# Side-chain preferences of a nanobody designed against a DUF4440 protein

The target was a DUF4440 domain-containing protein from Pseudomonadota, possibly represented by just one domain.

Target sequence: MATSIHGNQTMNETDEVLAVAGRRATAMMAADVEGVALLLDERCVYTHSSGLTDTKESYIAALRKQAYIYHAVETVAVEHAVIIGHLVILNSVMRVSMTVKATGTSVDRKIKVTEMWVRDQEGPGWKLLISHSTNLA

The site combined a helical surface near the N-terminus, including Asp15, with neighbouring strand residues from Thr75 to Ala81. The binder was a 118-residue nanobody.

Starting sequence: QVQLVESGGGLVRPGGSLRLSCAASGSISNINIMGWYRQAPGKQRELVARIIFETLTEYADSVKGRFTISRDNAKNAVYLQMNSLKPEDTAVYYCNARNIFDPKDNYWGQGTQVTVSS

A model of the two together, with the target as the first chain:
Amino acid sequence: MATSIHGNQTMNETDEVLAVAGRRATAMMAADVEGVALLLDERCVYTHSSGLTDTKESYIAALRKQAYIYHAVETVAVEHAVIIGHLVILNSVMRVSMTVKATGTSVDRKIKVTEMWVRDQEGPGWKLLISHSTNLA
Amino acid sequence: QVQLVESGGGLVRPGGSLRLSCAASGSISNINIMGWYRQAPGKQRELVARIIFETLTEYADSVKGRFTISRDNAKNAVYLQMNSLKPEDTAVYYCNARNIFDPKDNYWGQGTQVTVSS
Repeated sequence: MATSIHGNQTMNETDEVLAVAGRRATAMMAADVEGVALLLDERCVYTHSSGLTDTKESYIAALRKQAYIYHAVETVAVEHAVIIGHLVILNSVMRVSMTVKATGTSVDRKIKVTEMWVRDQEGPGWKLLISHSTNLA
Repeated sequence: QVQLVESGGGLVRPGGSLRLSCAASGSISNINIMGWYRQAPGKQRELVARIIFETLTEYADSVKGRFTISRDNAKNAVYLQMNSLKPEDTAVYYCNARNIFDPKDNYWGQGTQVTVSS
């Protein structure tokens, strides 16, 4: 019921969240740390496909130190989008190409990502509350 | 730079079925949303169904359970299977293709008439 689309030229909540997720991906590839920070909720829990979990603070600190260098962050498919009140949950397949500085590891792979976006209480936008990634074979 | 060609409209009795097709050509690599809108005389154009990033589908409440959108990636085509048609479904149906990340990439077909009448 709550997933109805307003087709009369108004973007719905799914469209808004898909667009802002794209802005985060662009900021990640540009190493725009402050651009990424603006899109994370203060309560953010960020679980990488390795199983490492960051808070907003530790994730942003890692980006400032260039611990994660993103070469590509691309949406391949969006498999689910669920709207629950002020929350939009996306389940997507992403292609990620990146280098992890600490290990020297470079990867180019597809991942399955669940993201929970919450409506920003201080503005009209959305903030990432939870990201959880699983490697695909 | 993207051309959309619709087909499959026509006249059908209530309870009948039609299948609309939309083929996309041109600079389609950035197109991540395709779908169908409809407009009845004197009414605003409304979303019927769309497919987002090839897998996520969304439907207007009035067509859920009766209409199914699908995509053939090899042909760059999207289809709308319309079952259990009602007189209220009478409209011109337009194919739409767009890029969620760039509002300038928003393309429309010429429309195909669907008429549901006794």

Residues were numbered sequentially along each chain, not by an antibody scheme. Nothing was assayed: all structures and effects on binding were model predictions. Each mutant was built on and compared with the baseline, the best design up to that point.

## 1. T55I/L56Q/Y59W/F101N

In the binder's CDR2, Thr55 and Leu56 hydrogen-bonded to the backbone of target Val78, Leu56 lay against Val78, His80 and Ala81, and Tyr59 had no steady contact. Phe101 in CDR3 covered target Ala19 and Gly22. The predicted verdict on T55I/L56Q/Y59W/F101N was strongly unfavorable. No reliable complex emerged. Losing a hydroxyl and two hydrophobic side chains may have weakened both sides of the site, but no single substitution could be blamed.

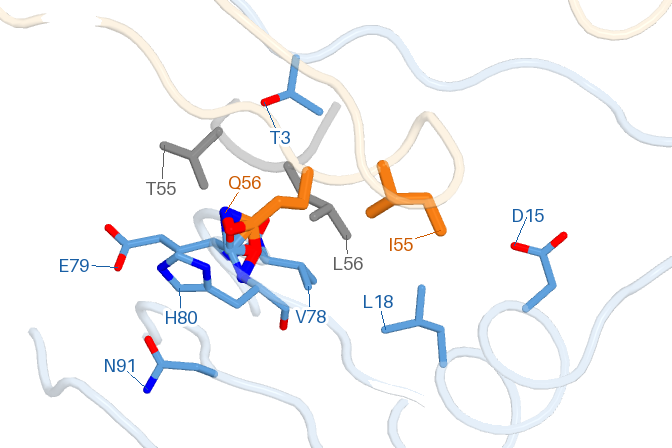
L56Q and T55I near target Val78, Glu79 and His80, with old side chains gray, new ones orange and target residues blue. These views use one predicted model apiece and draw its polar contacts as dashes; the text follows the consensus of the predictions, so the two can differ.

## 2. Y59L

Y59L alone replaced a CDR2 tyrosine that made no lasting target contact. The mutant was predicted to bind about as well as the baseline, which was kept. Leucine made no lasting contact either, suggesting that the position lay outside the working interface.

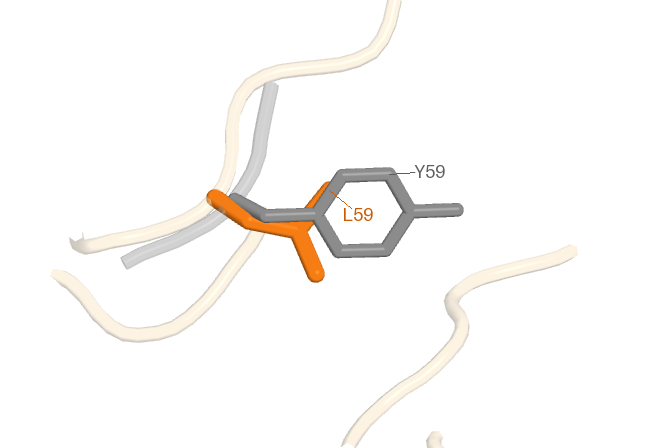
Y59L, with no target residue near enough to be drawn.

## 3. I100K

Ile100 in CDR3 rested against target Asp15. I100K was predicted to compromise affinity severely, and the binder could not be placed with confidence. Although lysine might seem a natural partner for aspartate, binder Arg50 and Arg98 already paired with Asp15, and this position probably needed a compact nonpolar group.

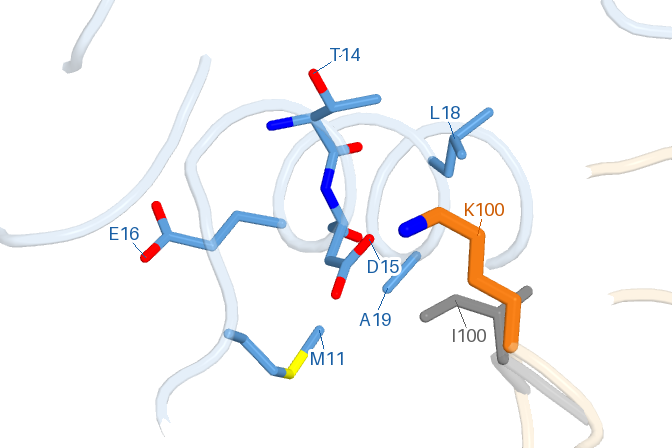
I100K overlaid on the baseline pose, near target Asp15, Leu18 and Ala19.

## 4. R50I/F53H/L56E/Y59T

Within CDR2, Arg50 formed a salt bridge with target Asp15, Phe53 lay on Thr75, Ala77 and Val78, Leu56 met Val78, His80 and Ala81, and Tyr59 had no steady partner. According to the prediction, R50I/F53H/L56E/Y59T made the binder far worse at holding the target. Its placement became uncertain, plausibly because a charge pair was removed while two hydrophobic contacts turned polar.

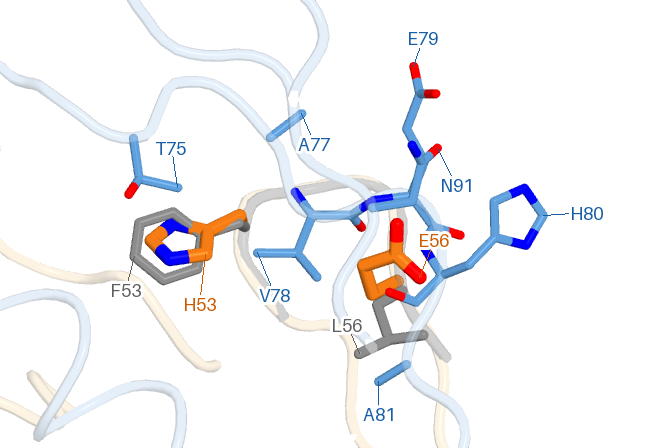
F53H and L56E overlaid on the baseline pose, near target Thr75, Val78 and His80.

## 5. F53H

F53H by itself changed the CDR2 ring lying on target Thr75, Ala77 and Val78. It left the predicted hold on the target far looser, with no dependable binding mode. Histidine is smaller and more polar than phenylalanine and probably covered this largely nonpolar patch poorly.

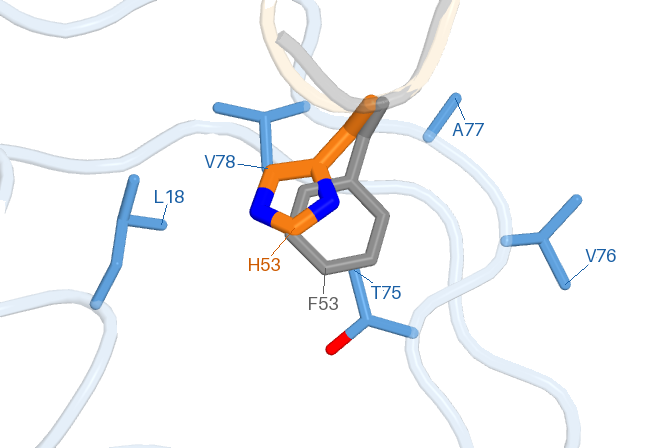
F53H overlaid on the baseline pose, near target Thr75, Ala77 and Val78.

## 6. I100V

I100V removed one carbon from the CDR3 side chain touching target Asp15. The computed verdict on binding was favorable, and the mutant became the baseline. The binder shifted, Val100 reached target Leu18 as well as Asp15, and binder Arg50 gained a hydrogen bond to target Asn12. The shorter side chain may have let the loop settle more snugly on the helix.

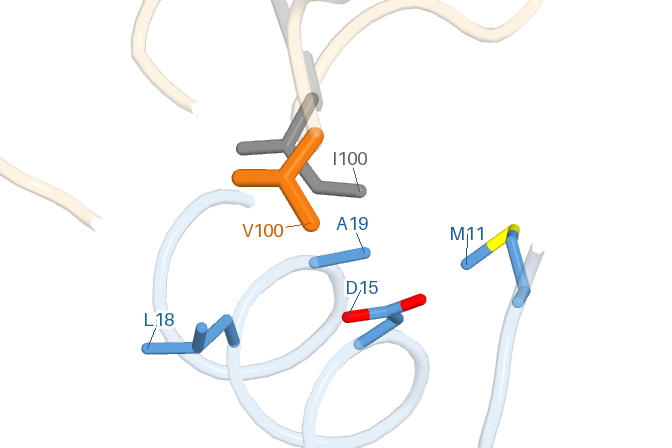
I100V near target Asp15, Leu18 and Ala19.

## 7. I52L/E54G/T55S/V100I

In CDR2, Ile52 grazed target Thr14, Leu18 and Val78, Glu54 had no steady contact, and Thr55 bonded to the Val78 backbone. Val100 in CDR3 met target Asp15 and Leu18. The I52L/E54G/T55S/V100I mutant was predicted to be a far worse binder than the baseline, and no convincing complex was found. Ile100 had been compatible with the starting pose, so the CDR2 substitutions probably contributed, perhaps by loosening the loop.

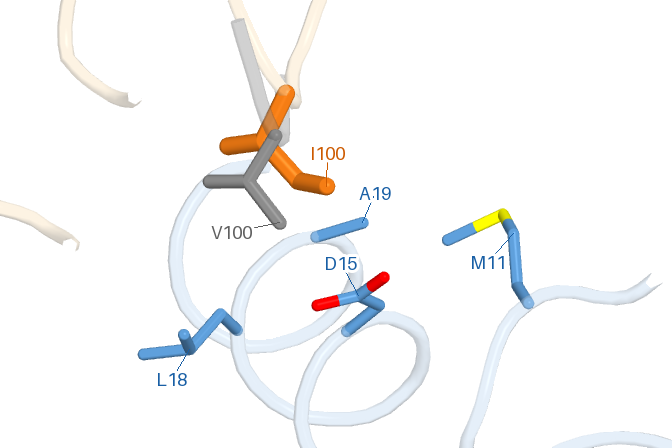
V100I near target Asp15, Leu18 and Ala19.

## 8. L56I

Leu56 in CDR2 touched target Val78 and His80 and shared a backbone-to-backbone hydrogen bond with Val78. L56I was predicted to cut affinity sharply, leaving the binder without a well-defined position. Since the two residues are isomers, shape was the likely cause: isoleucine branches nearer the backbone and may have crowded the target strand.

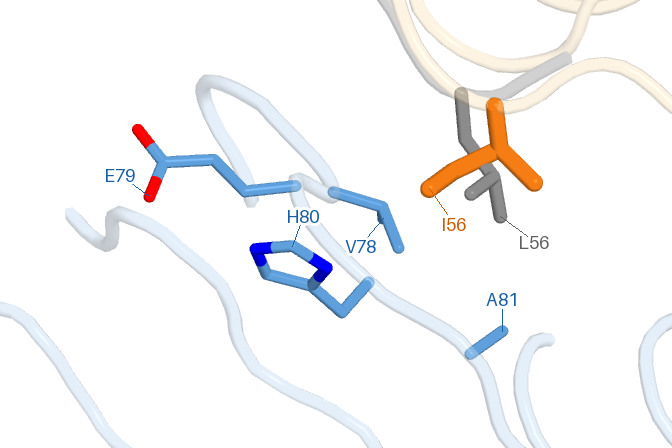
L56I near target Val78, His80 and Ala81.

## 9. Y59L

Y59L was applied to the Val100 baseline, where Tyr59 still lacked a stable partner. In the prediction, the binder was no better or worse at holding the target, and the baseline stood. The pose moved, but Leu59 formed no stable contact.

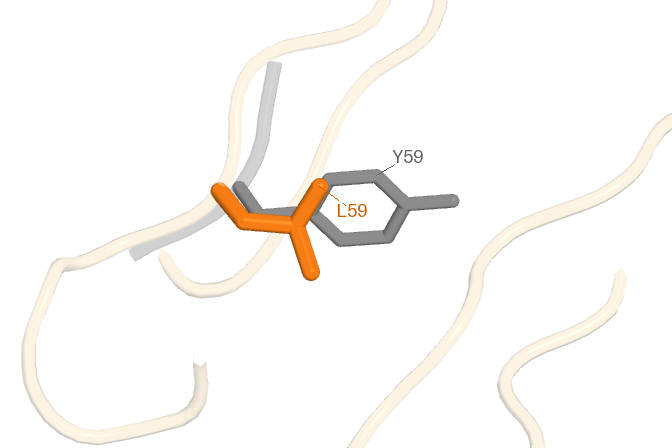
Y59L, with no target residue within drawing range.

## 10. T57E

T57E put a negative charge on a CDR2 position with no persistent target contact. It left the modelled hold about as it was and was not retained. Glu57 found no partner either, so its charge probably remained in solvent.

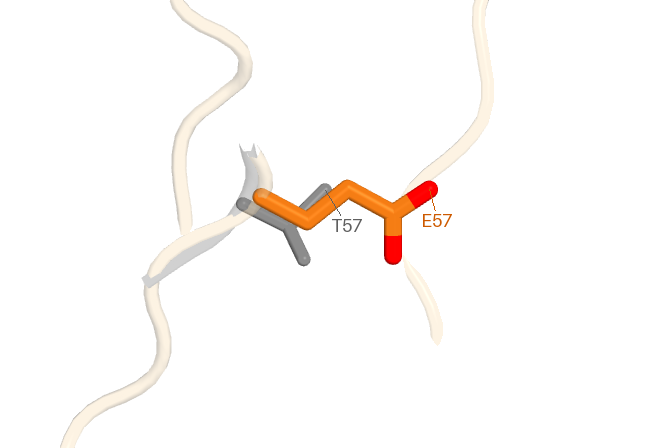
T57E, with no target residue close enough to appear.

## 11. I33R/R50D/F53Y/V100H

Ile33 in CDR1 brushed target Asp15, while Arg50 paired with Asp15 and hydrogen-bonded to Asn12. Phe53 covered target Thr75, Ala77 and Val78, and Val100 met Asp15 and Leu18. For I33R/R50D/F53Y/V100H, the predicted verdict was strongly unfavorable. The model could not settle on a complex. Repulsion between binder Asp50 and target Asp15 was one plausible cause and a bulky His100 another, but neither was isolated.

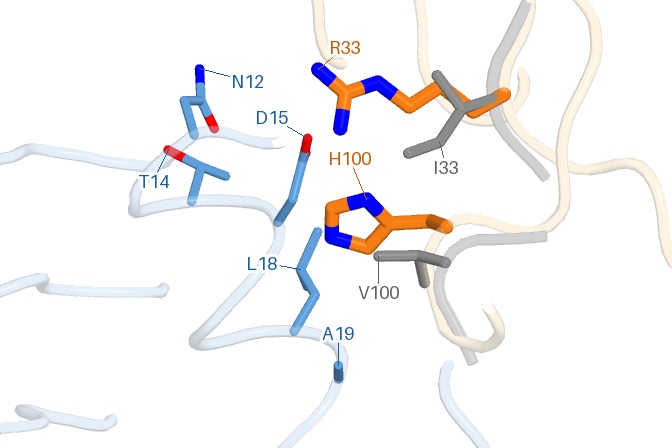
V100H and I33R overlaid on the baseline pose, near target Asp15 and Leu18.

## 12. N30G/N99D/F101Q/D105L

Phe101 lay over target Ala19 and Gly22, whereas Asn30 in CDR1 and Asn99 and Asp105 in CDR3 had no steady contacts. N30G/N99D/F101Q/D105L was predicted to give a worse binder than the baseline. Gln101 touched target Gly22 and Arg23, and the other new residues stayed unengaged. Binder Val100 gained contact with target Ala19 and Trp108 with Ile5, but binder Arg50 and Glu58 lost their hydrogen bonds to Asn12. Those losses and the missing ring may have outweighed the gains.

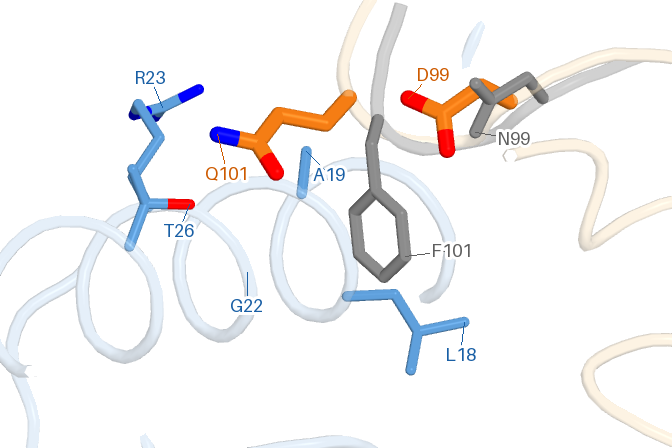
F101Q and N99D near target Ala19, Gly22 and Arg23.

## 13. F101Y

F101Y added a hydroxyl to the CDR3 ring covering target Ala19 and Gly22. It boosted predicted affinity and joined I100V in the baseline. Tyr101 touched the same two residues, so the contacts did not explain the gain. Either ring probably suited the flat helical surface that alanine and glycine leave exposed.

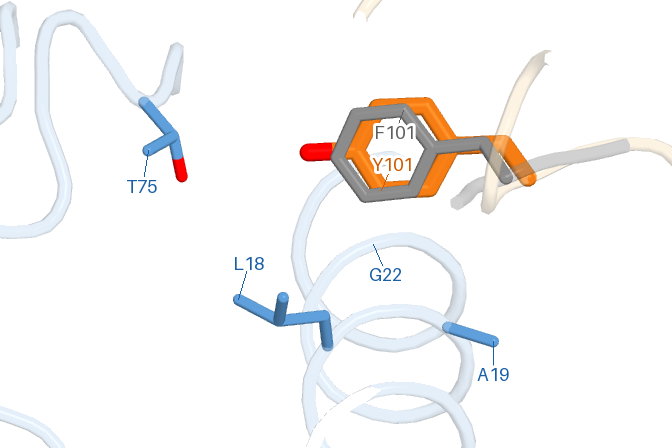
F101Y near target Leu18, Ala19 and Gly22.

## 14. L56D

Leu56 in CDR2 now leaned on target Val78 and His80. According to the model, L56D made the binder far worse at holding the target, and no trustworthy pose remained. A short, charged side chain would offer little nonpolar surface to Val78 and might also be repelled by target Glu79.

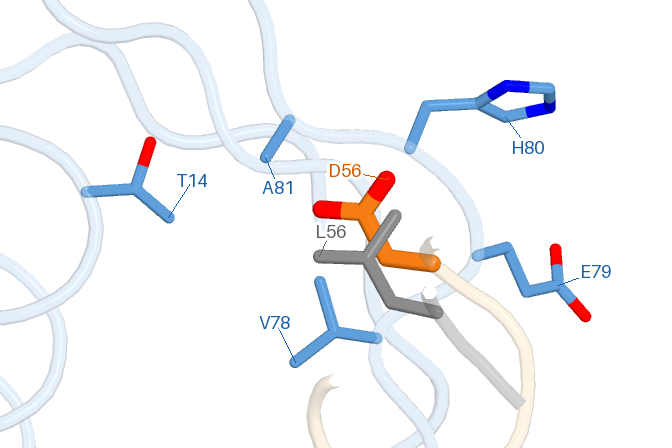
L56D near target Val78, Glu79 and His80.

## 15. N106T

Asn106 in CDR3 made no consistent target contact. N106T left the predicted hold essentially unchanged and was not carried forward. The binder shifted, but Thr106 also stayed unengaged, as expected of a peripheral position.

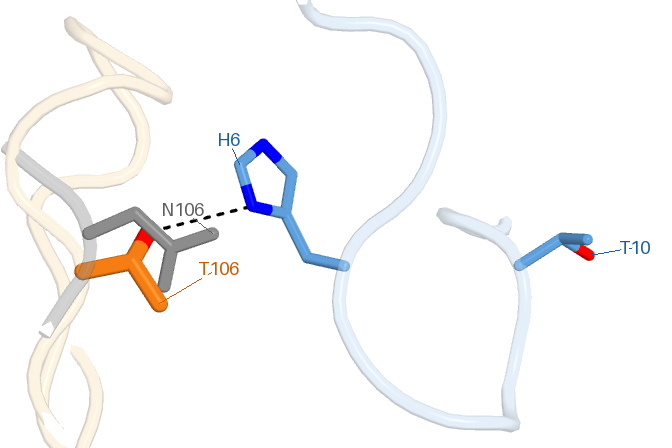
N106T near target His6 and Thr10.

## 16. R50K/L56Y/E58Q/R98K

Arg50 in CDR2 and Arg98 in CDR3 formed salt bridges with target Asp15. Also in CDR2, Leu56 touched target Val78 and His80, and Glu58 hydrogen-bonded to Asn12. The predicted verdict on R50K/L56Y/E58Q/R98K was favorable, and all four substitutions entered the baseline.

In a shifted pose, both lysines kept the salt bridges, and Lys50 also lay against target Met11 and bonded to its backbone. Tyr56 spread across target Val78 to Ala81 and hydrogen-bonded to the Ala81 backbone. Gln58 touched target Met11 and Thr14, bonding to the latter, and framework Leu47 reached Met11. Binder Thr55 lost its bond to target Val78, and Tyr101 its contact with Ala19. Wider coverage of the strand and Met11 probably outweighed these losses, though no substitution could be credited individually.

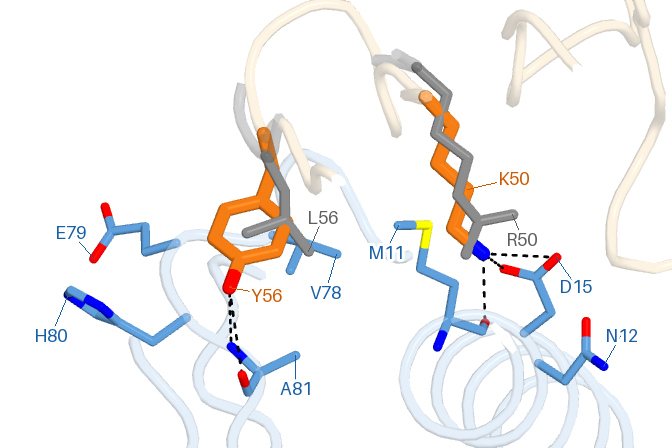
L56Y and R50K near target Met11, Asp15, Val78 and Ala81.

## 17. Y101D

Tyr101 in CDR3 rested on target Gly22. The Y101D mutant was predicted to be a far worse binder than the baseline, and could not be positioned reliably. Aspartate probably failed to replace the ring's flat surface while bringing an unpaired charge to the helix.

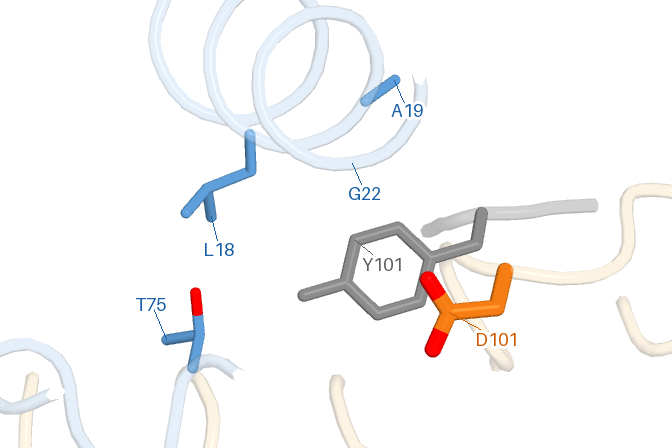
Y101D overlaid on the baseline pose, near target Leu18, Ala19 and Gly22.

## 18. Y59L

Tyr59 in CDR2 now made glancing contact with target Met11. Y59L spared predicted affinity, and the baseline was kept. Despite a shift in pose, Leu59 likewise only skimmed Met11, apparently too lightly to matter.

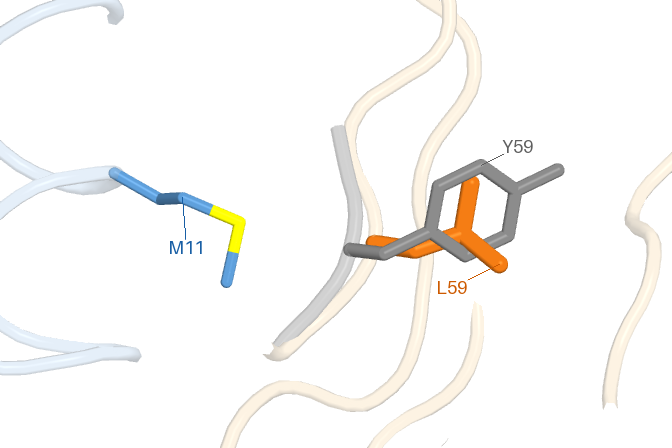
Y59L near target Met11.

## What the target wanted from a binder

The best design carried R50K/L56Y/E58Q/R98K/I100V/F101Y. It was predicted to bind far better than the starting nanobody, with moderate confidence in the modelled interface.

Final sequence: QVQLVESGGGLVRPGGSLRLSCAASGSISNINIMGWYRQAPGKQRELVAKIIFETYTQYADSVKGRFTISRDNAKNAVYLQMNSLKPEDTAVYYCNAKNVYDPKDNYWGQGTQVTVSS

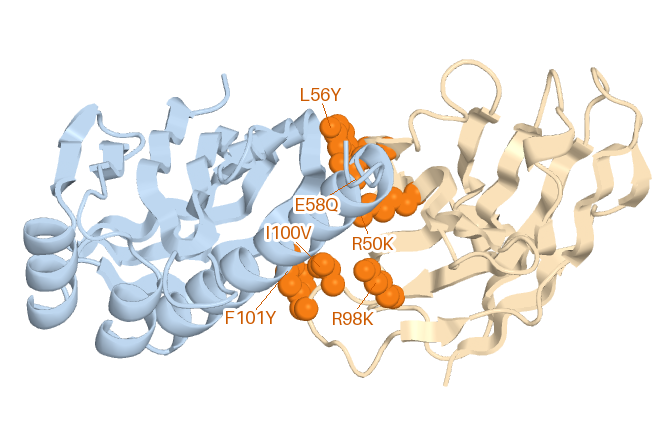
The final complex, with the target pale blue, the binder pale orange and side chains differing from the start as orange spheres.

On the helical side, the predictions favored positive charges at binder positions 50 and 98 to pair with target Asp15, a small nonpolar valine at 100 against Asp15 and Leu18, and an aromatic ring at 101 over Gly22, preferably tyrosine. Binder Leu47, Lys50 and Gln58 gathered around target Met11, with Gln58 bonding to Thr14 and framework Asp61 to His6.

On the strand side, they favored Phe53 against target Leu18, Thr75 and Val78, and leucine or tyrosine at binder position 56 along Val78 and His80. Tyr56, like Lys50, Gln58 and Lys98, was supported only as part of a set.

Binder positions 57, 59 and 106 tolerated the single substitutions tried without predicted gain. The predictions argued for avoiding histidine at 53, isoleucine or aspartate at 56, lysine at 100 and aspartate at 101, each of which alone was enough to lose a credible complex.